# Reshaping a nanobody's interface with the UPF0235 protein DRG58_00205

The target is the bacterial UPF0235 protein DRG58_00205: MSFFQPSPTGYLLKLKIVPGASQTQVAEVYGDQLKIRVAAPPQRGAANEALLAFLAQRLGISKSGLRLKSGGRDRAKVVEVLDSSPELAARLQALAPKDGK

The starting nanobody is: DVQLVESGGGSVQAGGSLRLSCAASGKISANYPYGWFRQAPGKEREGVAAGSELFNITYYADSVKGRFTVSLDNAENTVYLQMNSLKPEDTALYYCAANDGVYGGLLRPSGYDYWGQGTQVTVSS

Predicted complex (target, then binder):
């Protein structure tokens, strides 16, 4: 199961947020979602900003290349990456744990 | 490798319909995206329609939504573009595109490695 798919302009990422962590990090792939532990509780966009900053850092892109498409207040989120390169697809695959299925 | 050959182009009056076909010599996998592009004289090639069965997605340019339908016939290894309610601004050389892998940017030319030679569509007013 893949947590990302192609879109007209790049890729869409399907994410599940686990709040209350001590640091933001990838946990696992579960079904078609990438679980991410977020260091802040979800309130007034703080968790969303932490998530986008984390993804930008891990993918080696600016935050302006990321757009929250859905799940603003929900733990299930969809993020668009506005880079269509095959190199980005490789970085996306590398987000998942090596033994993940 | 994949070779793509478009057919079904021609001349039609505004309001008419055409169906384009794109026959592939290699297998177009239902897992990999396929698309239609067009290029009018003096303009850049633009994405028209794209799809993939694996992801259960189809995308259309805003200018063709509701008028064009893209589909794949796996048994015939053929991609179709049904074009209804044609307008003069749809006049262009139409290209089929496909991959043998998953890329992002389904309506961007940079998202595809394999291309056909194109088939001309001319819509008169």
């Amino acid at each position: 199961m893949s947590f990302f798919q192609p879109s007209p302009t790049g890729y869409l990422l399907k994410l599940k947020i686990v709040p209350g962590a001590s640091q933001t990090q990838v946990a696992e792939v579960y079904g078609d979602q990438l679980k991410i532990r977020v260091a802040a509780p979800p309130q007034r966009g703080a968790a969303n900003e932490a998530l986008l900053a984390f993804l930008a850092q891990r993918l080696g892109i600016s935050k302006s290349g990321l757009r929250l498409k859905s799940g603003g207040r929900d733990r299930a989120k969809v993020v668009e990456v506005l880079d269509s390169s095959p190199e980005l697809a490789a970085r996306l695959q590398a987000l998942a744990p090596k033994d993940g299925k | 490798d994949v070779q793509l050959v478009e057919s079904g182009g021609g001349s039609v009056q505004a309001g008419g319909s055409l169906r384009l076909s794109c026959a592939a010599s290699g297998k177009i996998s239902a897992n990999y995206p396929y698309g239609w592009f067009r290029q009018a004289p003096g303009k850049e090639r633009e994405g028209v329609a794209a799809g993939s069965e694996l992801f259960n997605i189809t995308y259309y340019a805003d200018s063709v939504k509701g008028r064009f339908t893209v589909s794949l016939d796996n048994a015939e290894n053929t991609v179709y573009l049904q074009m209804n309610s044609l307008k003069p601004e749809d006049t262009a050389l139409y290209y089929c595109a496909a991959n043998d892998g998953v890329y992002g940017g389904l309506l961007r030319p940079s998202g595809y490695d394999y291309w056909g030679q194109g088939t001309q569509v001319t819509v008169s007013s």

Residues are numbered sequentially along each chain, without antibody numbering. The site combines the target's strand and loop from Phe4 to Leu12 with its Ser84, Ser85 and the helix beginning around Pro86. The nanobody's CDR2 rests on target Gln5 to Pro8, while CDR3 hydrogen-bonds along that loop and reaches target Pro86.

All structures here are computer models, and every binding effect is predicted from them rather than measured. Each round makes substitutions in the parent sequence, meaning the best nanobody so far.

## Round 1: leucine 107 to tyrosine, arginine 108 to glutamate

These substitutions are predicted to make the binder less potent than the parent sequence. Leu107 lies against target Pro8 and shares a backbone hydrogen bond with it, while Arg108 rests on target Thr9. The variant has no reliable docked model, so neither the added ring nor the charge reversal can be singled out.

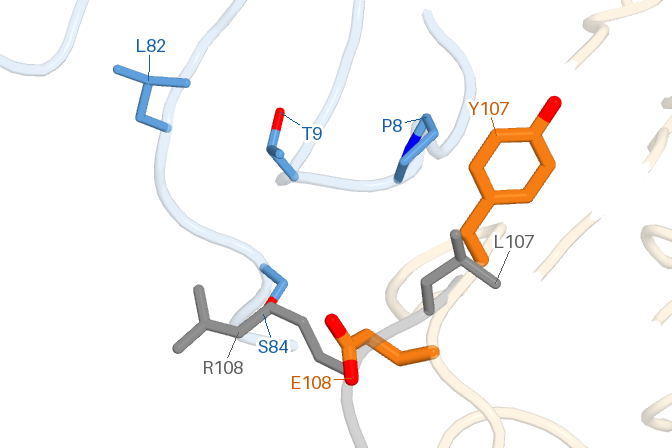
Arginine 108 to glutamate and leucine 107 to tyrosine near target Pro8 and Thr9, with old side chains gray, new ones orange and target residues blue. The close-ups each come from a single predicted structure, whose polar contacts are dashed; the description keeps to bonds found in a majority of the models.

## Round 2: glycine 105 to isoleucine, leucine 107 to isoleucine

Grafting both isoleucines onto the parent sequence loosens its predicted grip, and the binding mode becomes uncertain. Gly105 makes backbone-to-backbone hydrogen bonds with target Ser7 and Gly10. Such a close approach may leave little room for a branched side chain, though Ile107 could also contribute.

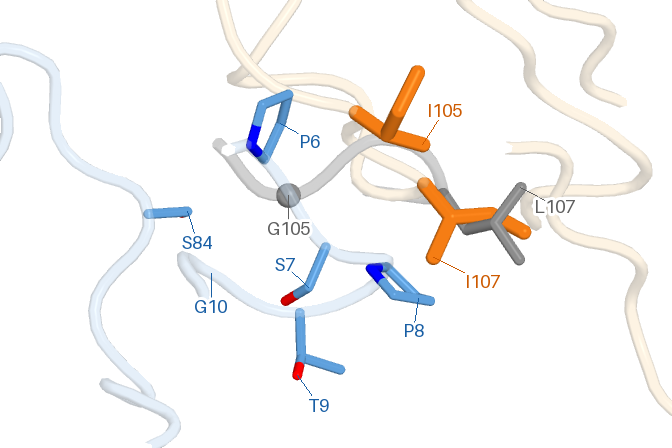
Isoleucines 105 and 107, overlaid on the parent's pose, beside target Pro6 to Gly10.

## Round 3: glycine 104 to histidine, leucine 107 to aspartate

Modelled engagement of the target wanes with His104 and Asp107, and no convincing pose emerges. The backbone of Gly104 hydrogen-bonds to target Tyr11, an arrangement histidine might crowd. Aspartate also puts a charge where leucine covers the nonpolar ring of target Pro8.

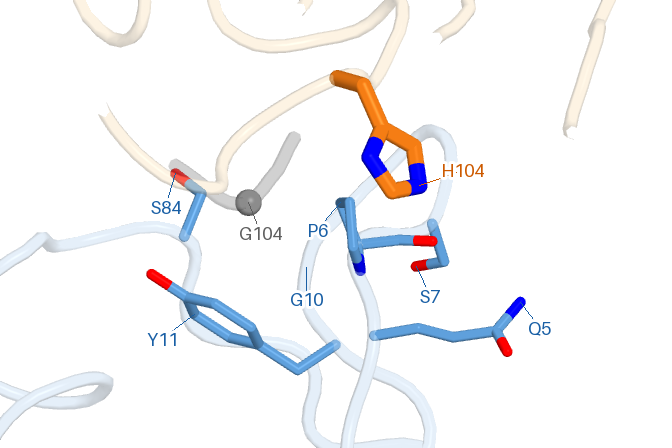
Glycine 104 to histidine, overlaid on the parent's pose, near target Gly10 and Tyr11.

## Round 4: phenylalanine 55 to serine, glycine 104 to methionine

The expected effect of Ser55 with Met104 on affinity is detrimental. Serine gives up the ring that lies on target Gln5 and Pro6, while methionine adds bulk at the glycine bonded to target Tyr11. Either could explain why the variant cannot be placed with confidence.

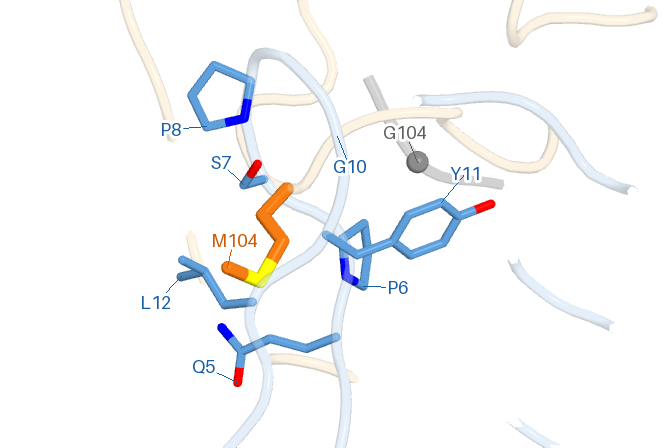
Glycine 104 to methionine, superimposed on the parent's pose, near target Pro6, Tyr11 and Leu12.

## Round 5: tyrosine 59 to methionine, leucine 107 to valine

The Met59 and Val107 variant may well bind less tightly than the parent sequence, by prediction. Tyr59 covers target Ser7 and Pro8, and Leu107 meets the same proline. The new pose is unreliable, but losing an aromatic face and shortening the leucine plausibly leaves that proline poorly covered.

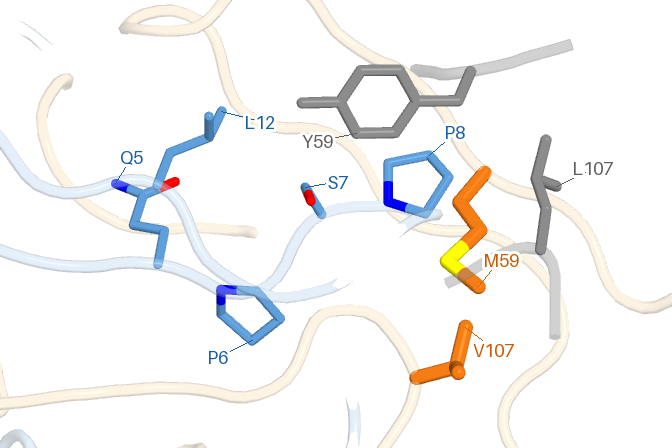
Tyrosine 59 to methionine and leucine 107 to valine around target Ser7 and Pro8.

## Round 6: phenylalanine 55 to arginine, serine 110 to asparagine

Arg55 with Asn110 is predicted to render the binder less potent, and its docking is unresolved. Ser110 only grazes target Ser84, so the likelier cost is trading the flat ring on target Gln5 and Pro6 for a flexible, charged chain.

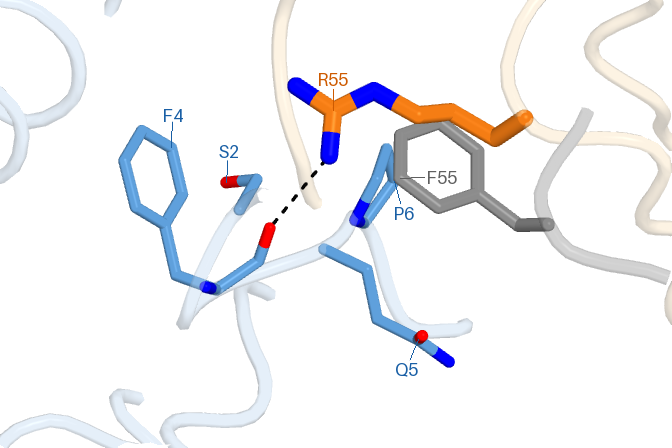
Phenylalanine 55 to arginine near target Phe4, Gln5 and Pro6.

## Round 7: phenylalanine 55 to tyrosine, tyrosine 103 to arginine

Adding Tyr55 and Arg103 to the parent sequence greatly improves its predicted grip. Tyr55 keeps the ring contact with target Gln5 and Pro6. Where Tyr103 simply rests on target Pro86, Arg103 also lies against target Ser85 and hydrogen-bonds to the backbone of target Ser84. The binder's Ser110 gains a hydrogen bond to that serine too.

Arginine suits this spot chemically, with a long stem for packing and a tip that donates hydrogen bonds, but the gain belongs to the pair. Both substitutions are carried forward.

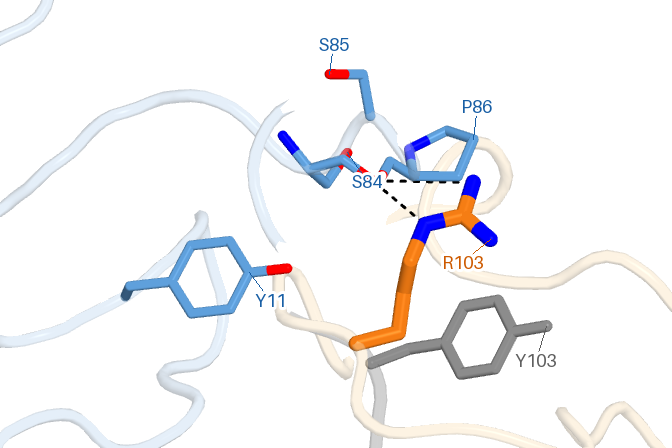
Tyrosine 103 to arginine beside target Ser84, Ser85 and Pro86.

## Round 8: tyrosine 59 to histidine, leucine 106 to valine

Predicted engagement weakens with His59 and Val106. Histidine still meets target Pro8 but loses target Ser7. Valine preserves the backbone bonds to those residues, yet gives up leucine's packing on target Pro6 and Ser7. The binder's Pro33 picks up target Pro6, while Arg103 slips off target Ser85. The smaller side chains apparently cover too little of the loop.

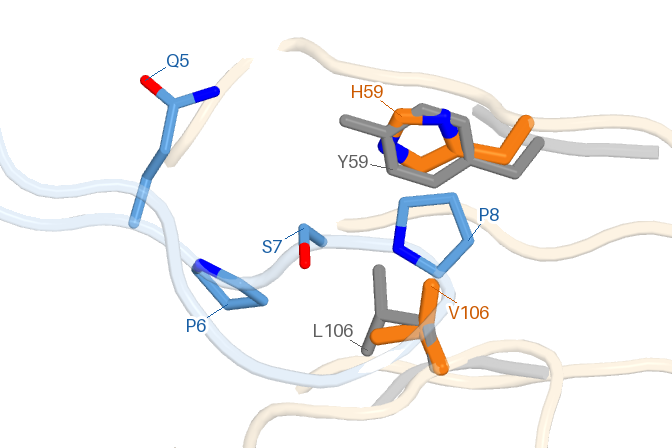
Leucine 106 to valine and tyrosine 59 to histidine along target Gln5 to Pro8.

## Round 9: tyrosine 55 to glutamate, glycine 105 to serine

The computed effect of Glu55 with Ser105 on affinity is strongly detrimental, and no dependable pose remains. Glutamate replaces the ring on target Gln5 and Pro6 with a charge. Serine, though small, may disturb the backbone pairing with target Ser7 and Gly10.

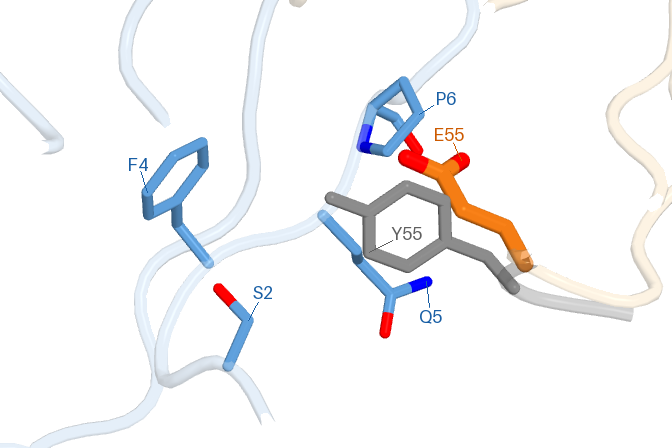
Tyrosine 55 to glutamate, overlaid on the parent's pose, near target Gln5 and Pro6.

## Round 10: glycine 104 to lysine, glycine 105 to proline

The Lys104 and Pro105 variant is expected to bind far less tightly than the parent sequence. The glycines bond to target Tyr11, Ser7 and Gly10. Proline restricts the backbone and lacks an amide hydrogen, while lysine needs space, which may be why the model finds no credible fit.

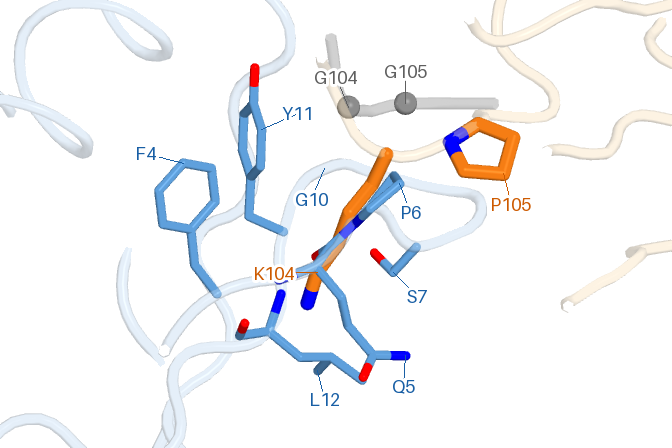
Lysine 104 and proline 105, superimposed on the parent's pose, near target Ser7, Gly10 and Tyr11.

## Round 11: tyrosine 59 to arginine, glycine 105 to tyrosine

Arg59 with Tyr105 is predicted to leave the binder much less potent, with no trustworthy placement. One substitution removes the ring over target Ser7 and Pro8. The other inserts a ring where the binder's backbone meets target Ser7 and Gly10, probably obstructing that approach.

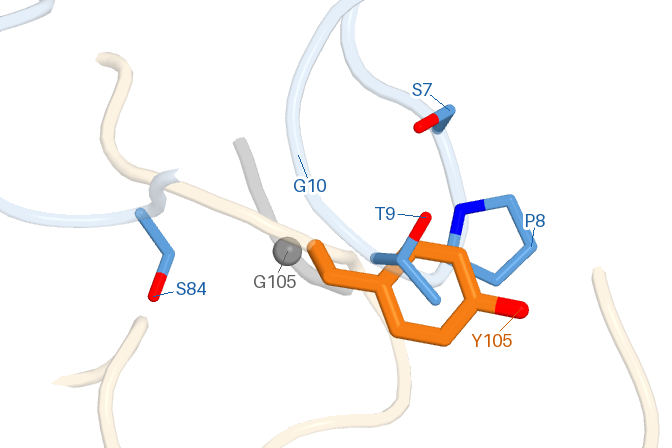
Glycine 105 to tyrosine, overlaid on the parent's pose, beside target Ser7 to Gly10.

## Round 12: tyrosine 59 to asparagine, leucine 107 to phenylalanine

Introducing Asn59 and Phe107 loosens the modelled grip. Phe107 retains leucine's packing and backbone bond with target Pro8. Asn59 touches that proline but loses target Ser7, and Arg103 again leaves target Ser85. The resemblance to His59 suggests that shrinking position 59 is the cost.

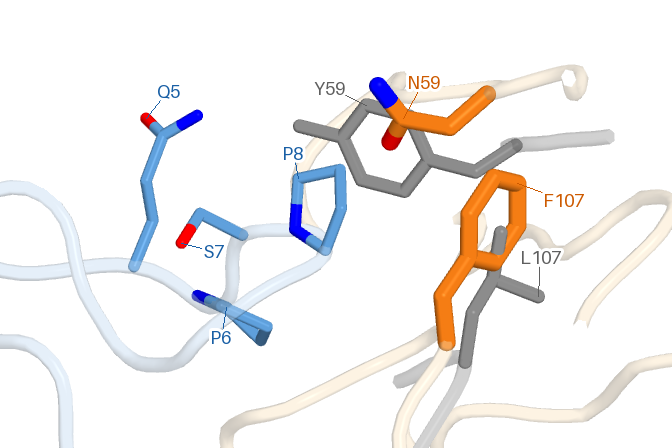
Tyrosine 59 to asparagine and leucine 107 to phenylalanine around target Ser7 and Pro8.

## Round 13: arginine 103 to lysine, serine 110 to valine

Predicted engagement persists about unchanged with Lys103 and Val110. Lysine stays on target Pro86 but loses target Ser85, and both side-chain positions give up their hydrogen bonds to target Ser84. The binder's Gly104 forms a backbone bond with that serine instead, perhaps compensating. The parent sequence is retained.

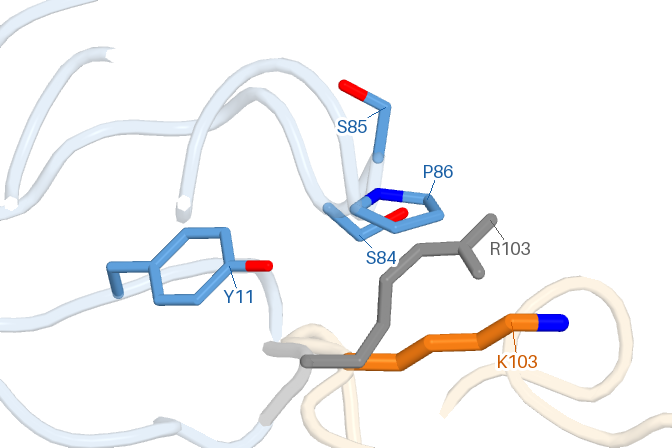
Arginine 103 to lysine beside target Ser84, Ser85 and Pro86.

## Round 14: arginine 108 to asparagine, serine 110 to arginine

The expected effect of Asn108 with Arg110 on affinity is unfavorable. In the parent sequence, Arg108 lies on target Thr9 and hydrogen-bonds to its backbone. The shorter asparagine loses both interactions, merely brushing target Pro8 and Ser84. Arg110 gives up the hydrogen bond to target Ser84, so little seems to replace what is lost.

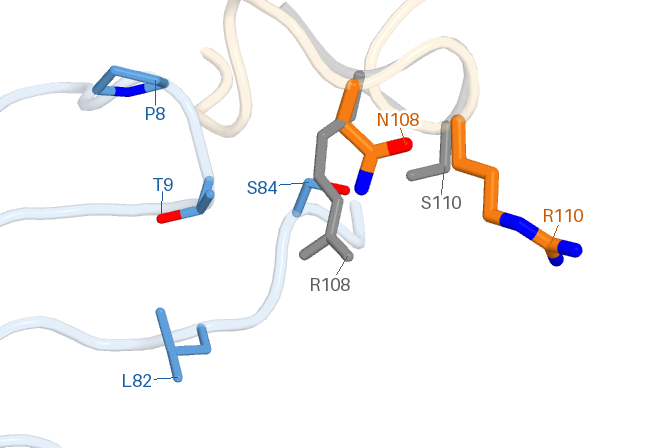
Arginine 108 to asparagine and serine 110 to arginine near target Pro8, Thr9 and Ser84.

## Round 15: isoleucine 57 to leucine, glycine 104 to aspartate

The Leu57 and Asp104 variant is predicted to bind much less tightly than the parent sequence, and its pose is uncertain. Ile57 rests on target Pro6, and leucine is a conservative replacement. Suspicion falls more on aspartate, which brings bulk and charge to the glycine bonded to target Tyr11.

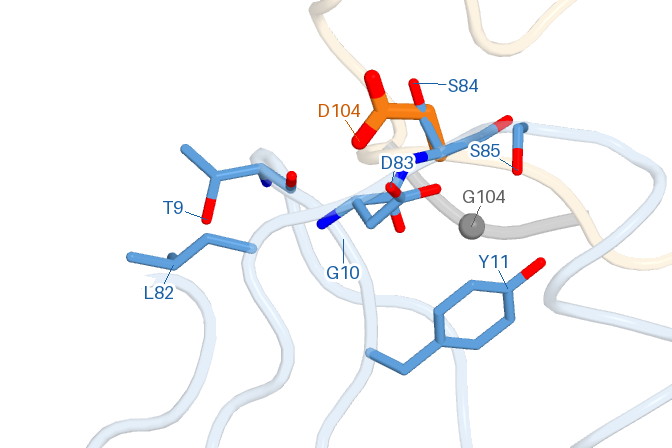
Glycine 104 to aspartate, overlaid on the parent's pose, near target Tyr11, Asp83 and Ser84.

## Round 16: valine 102 to isoleucine, leucine 107 to phenylalanine

Ile102 with Phe107 is predicted to make the binder more potent. Val102 skims target Phe4, Tyr11, Ala89 and Gln93, and isoleucine skims only the last two. Phe107 keeps the packing and backbone bond with target Pro8. An aromatic face may suit that proline, but the contacts do not explain the gain. Both substitutions join the parent sequence.

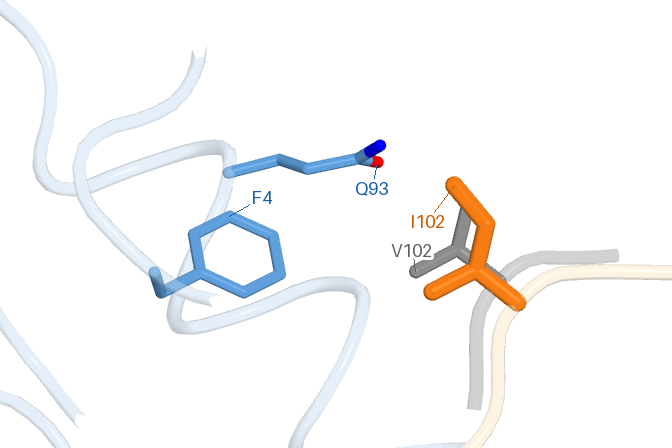
Valine 102 to isoleucine near target Phe4 and Gln93.

## Round 17: glycine 105 to threonine, leucine 106 to serine

Placing Thr105 and Ser106 in the parent sequence sharply loosens its predicted grip, leaving no convincing complex. The original residues pair with the backbone of target Ser7, Pro8 and Gly10. Threonine may crowd that pairing, while serine removes the hydrophobic cover over target Pro6 and Ser7.

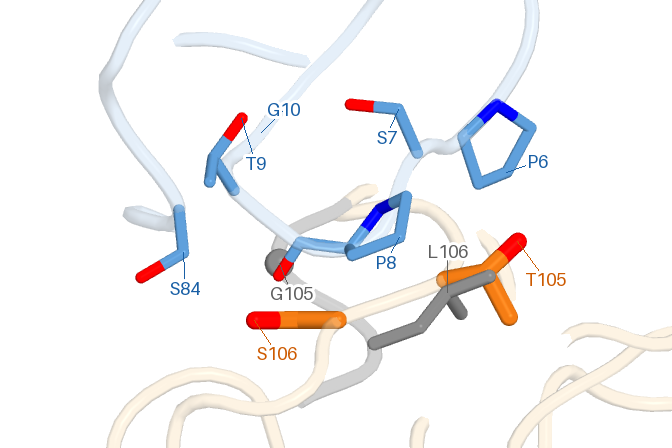
Threonine 105 and serine 106, superimposed on the parent's pose, along target Pro6 to Gly10.

## Round 18: arginine 108 to leucine, serine 110 to lysine

Modelled engagement intensifies with Leu108 and Lys110. Leucine keeps the packing on target Thr9 without arginine's hydrogen bond, and lysine only grazes target Ser84, where serine had a hydrogen bond. These losses do not account for the improvement, although comparison with Asn108 suggests that covering the threonine matters more than bonding to it. Both substitutions are kept.

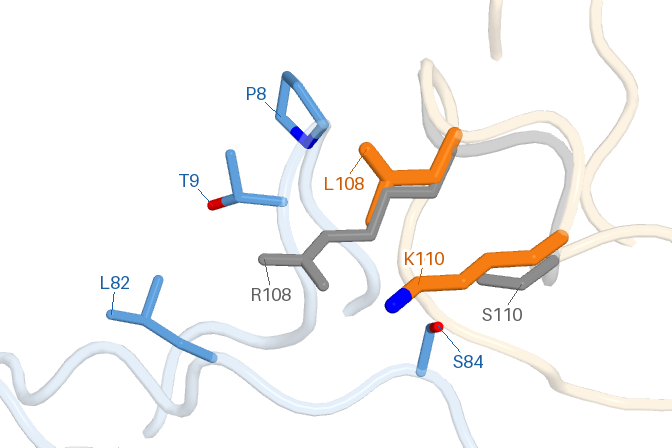
Arginine 108 to leucine and serine 110 to lysine near target Thr9 and Ser84.

## The resulting design

The best design overall is: DVQLVESGGGSVQAGGSLRLSCAASGKISANYPYGWFRQAPGKEREGVAAGSELYNITYYADSVKGRFTVSLDNAENTVYLQMNSLKPEDTALYYCAANDGIRGGLFLPKGYDYWGQGTQVTVSS

It carries Tyr55, Ile102, Arg103, Phe107, Leu108 and Lys110. It is predicted to bind far better than the starting nanobody, with moderate confidence in the modelled interface.

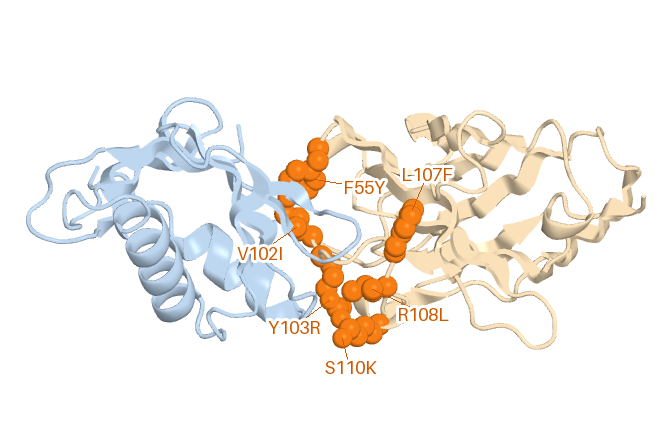
The final complex, with the target pale blue, the binder pale orange and side chains that differ from the start as orange spheres.

## What this target wants from a binder

The predictions favor a CDR3 whose backbone, from positions 104 to 107, hydrogen-bonds along the target's Ser7 to Tyr11. Keep Gly104 and Gly105: every variant replacing either loses a credible pose, although each carries two substitutions.

Around that backbone, the models favor broad, largely nonpolar cover. The binder's Pro33, Tyr55, Ile57 and Leu106 surround target Pro6, Tyr59 and Phe107 cover target Pro8, and Leu108 rests on target Thr9. Arg103 reaches target Ser84 and Pro86, and lysine there does about as well when paired with Val110. Positions 102 and 110 are peripheral, and the hydrogen bonds from 108 and 110 appear dispensable.

The predictions argue against losing the ring at 55, replacing Tyr59, shortening Leu106, or putting small polar or acidic side chains at 107 and 108. Because the substitutions come in pairs, each of these preferences remains an inference.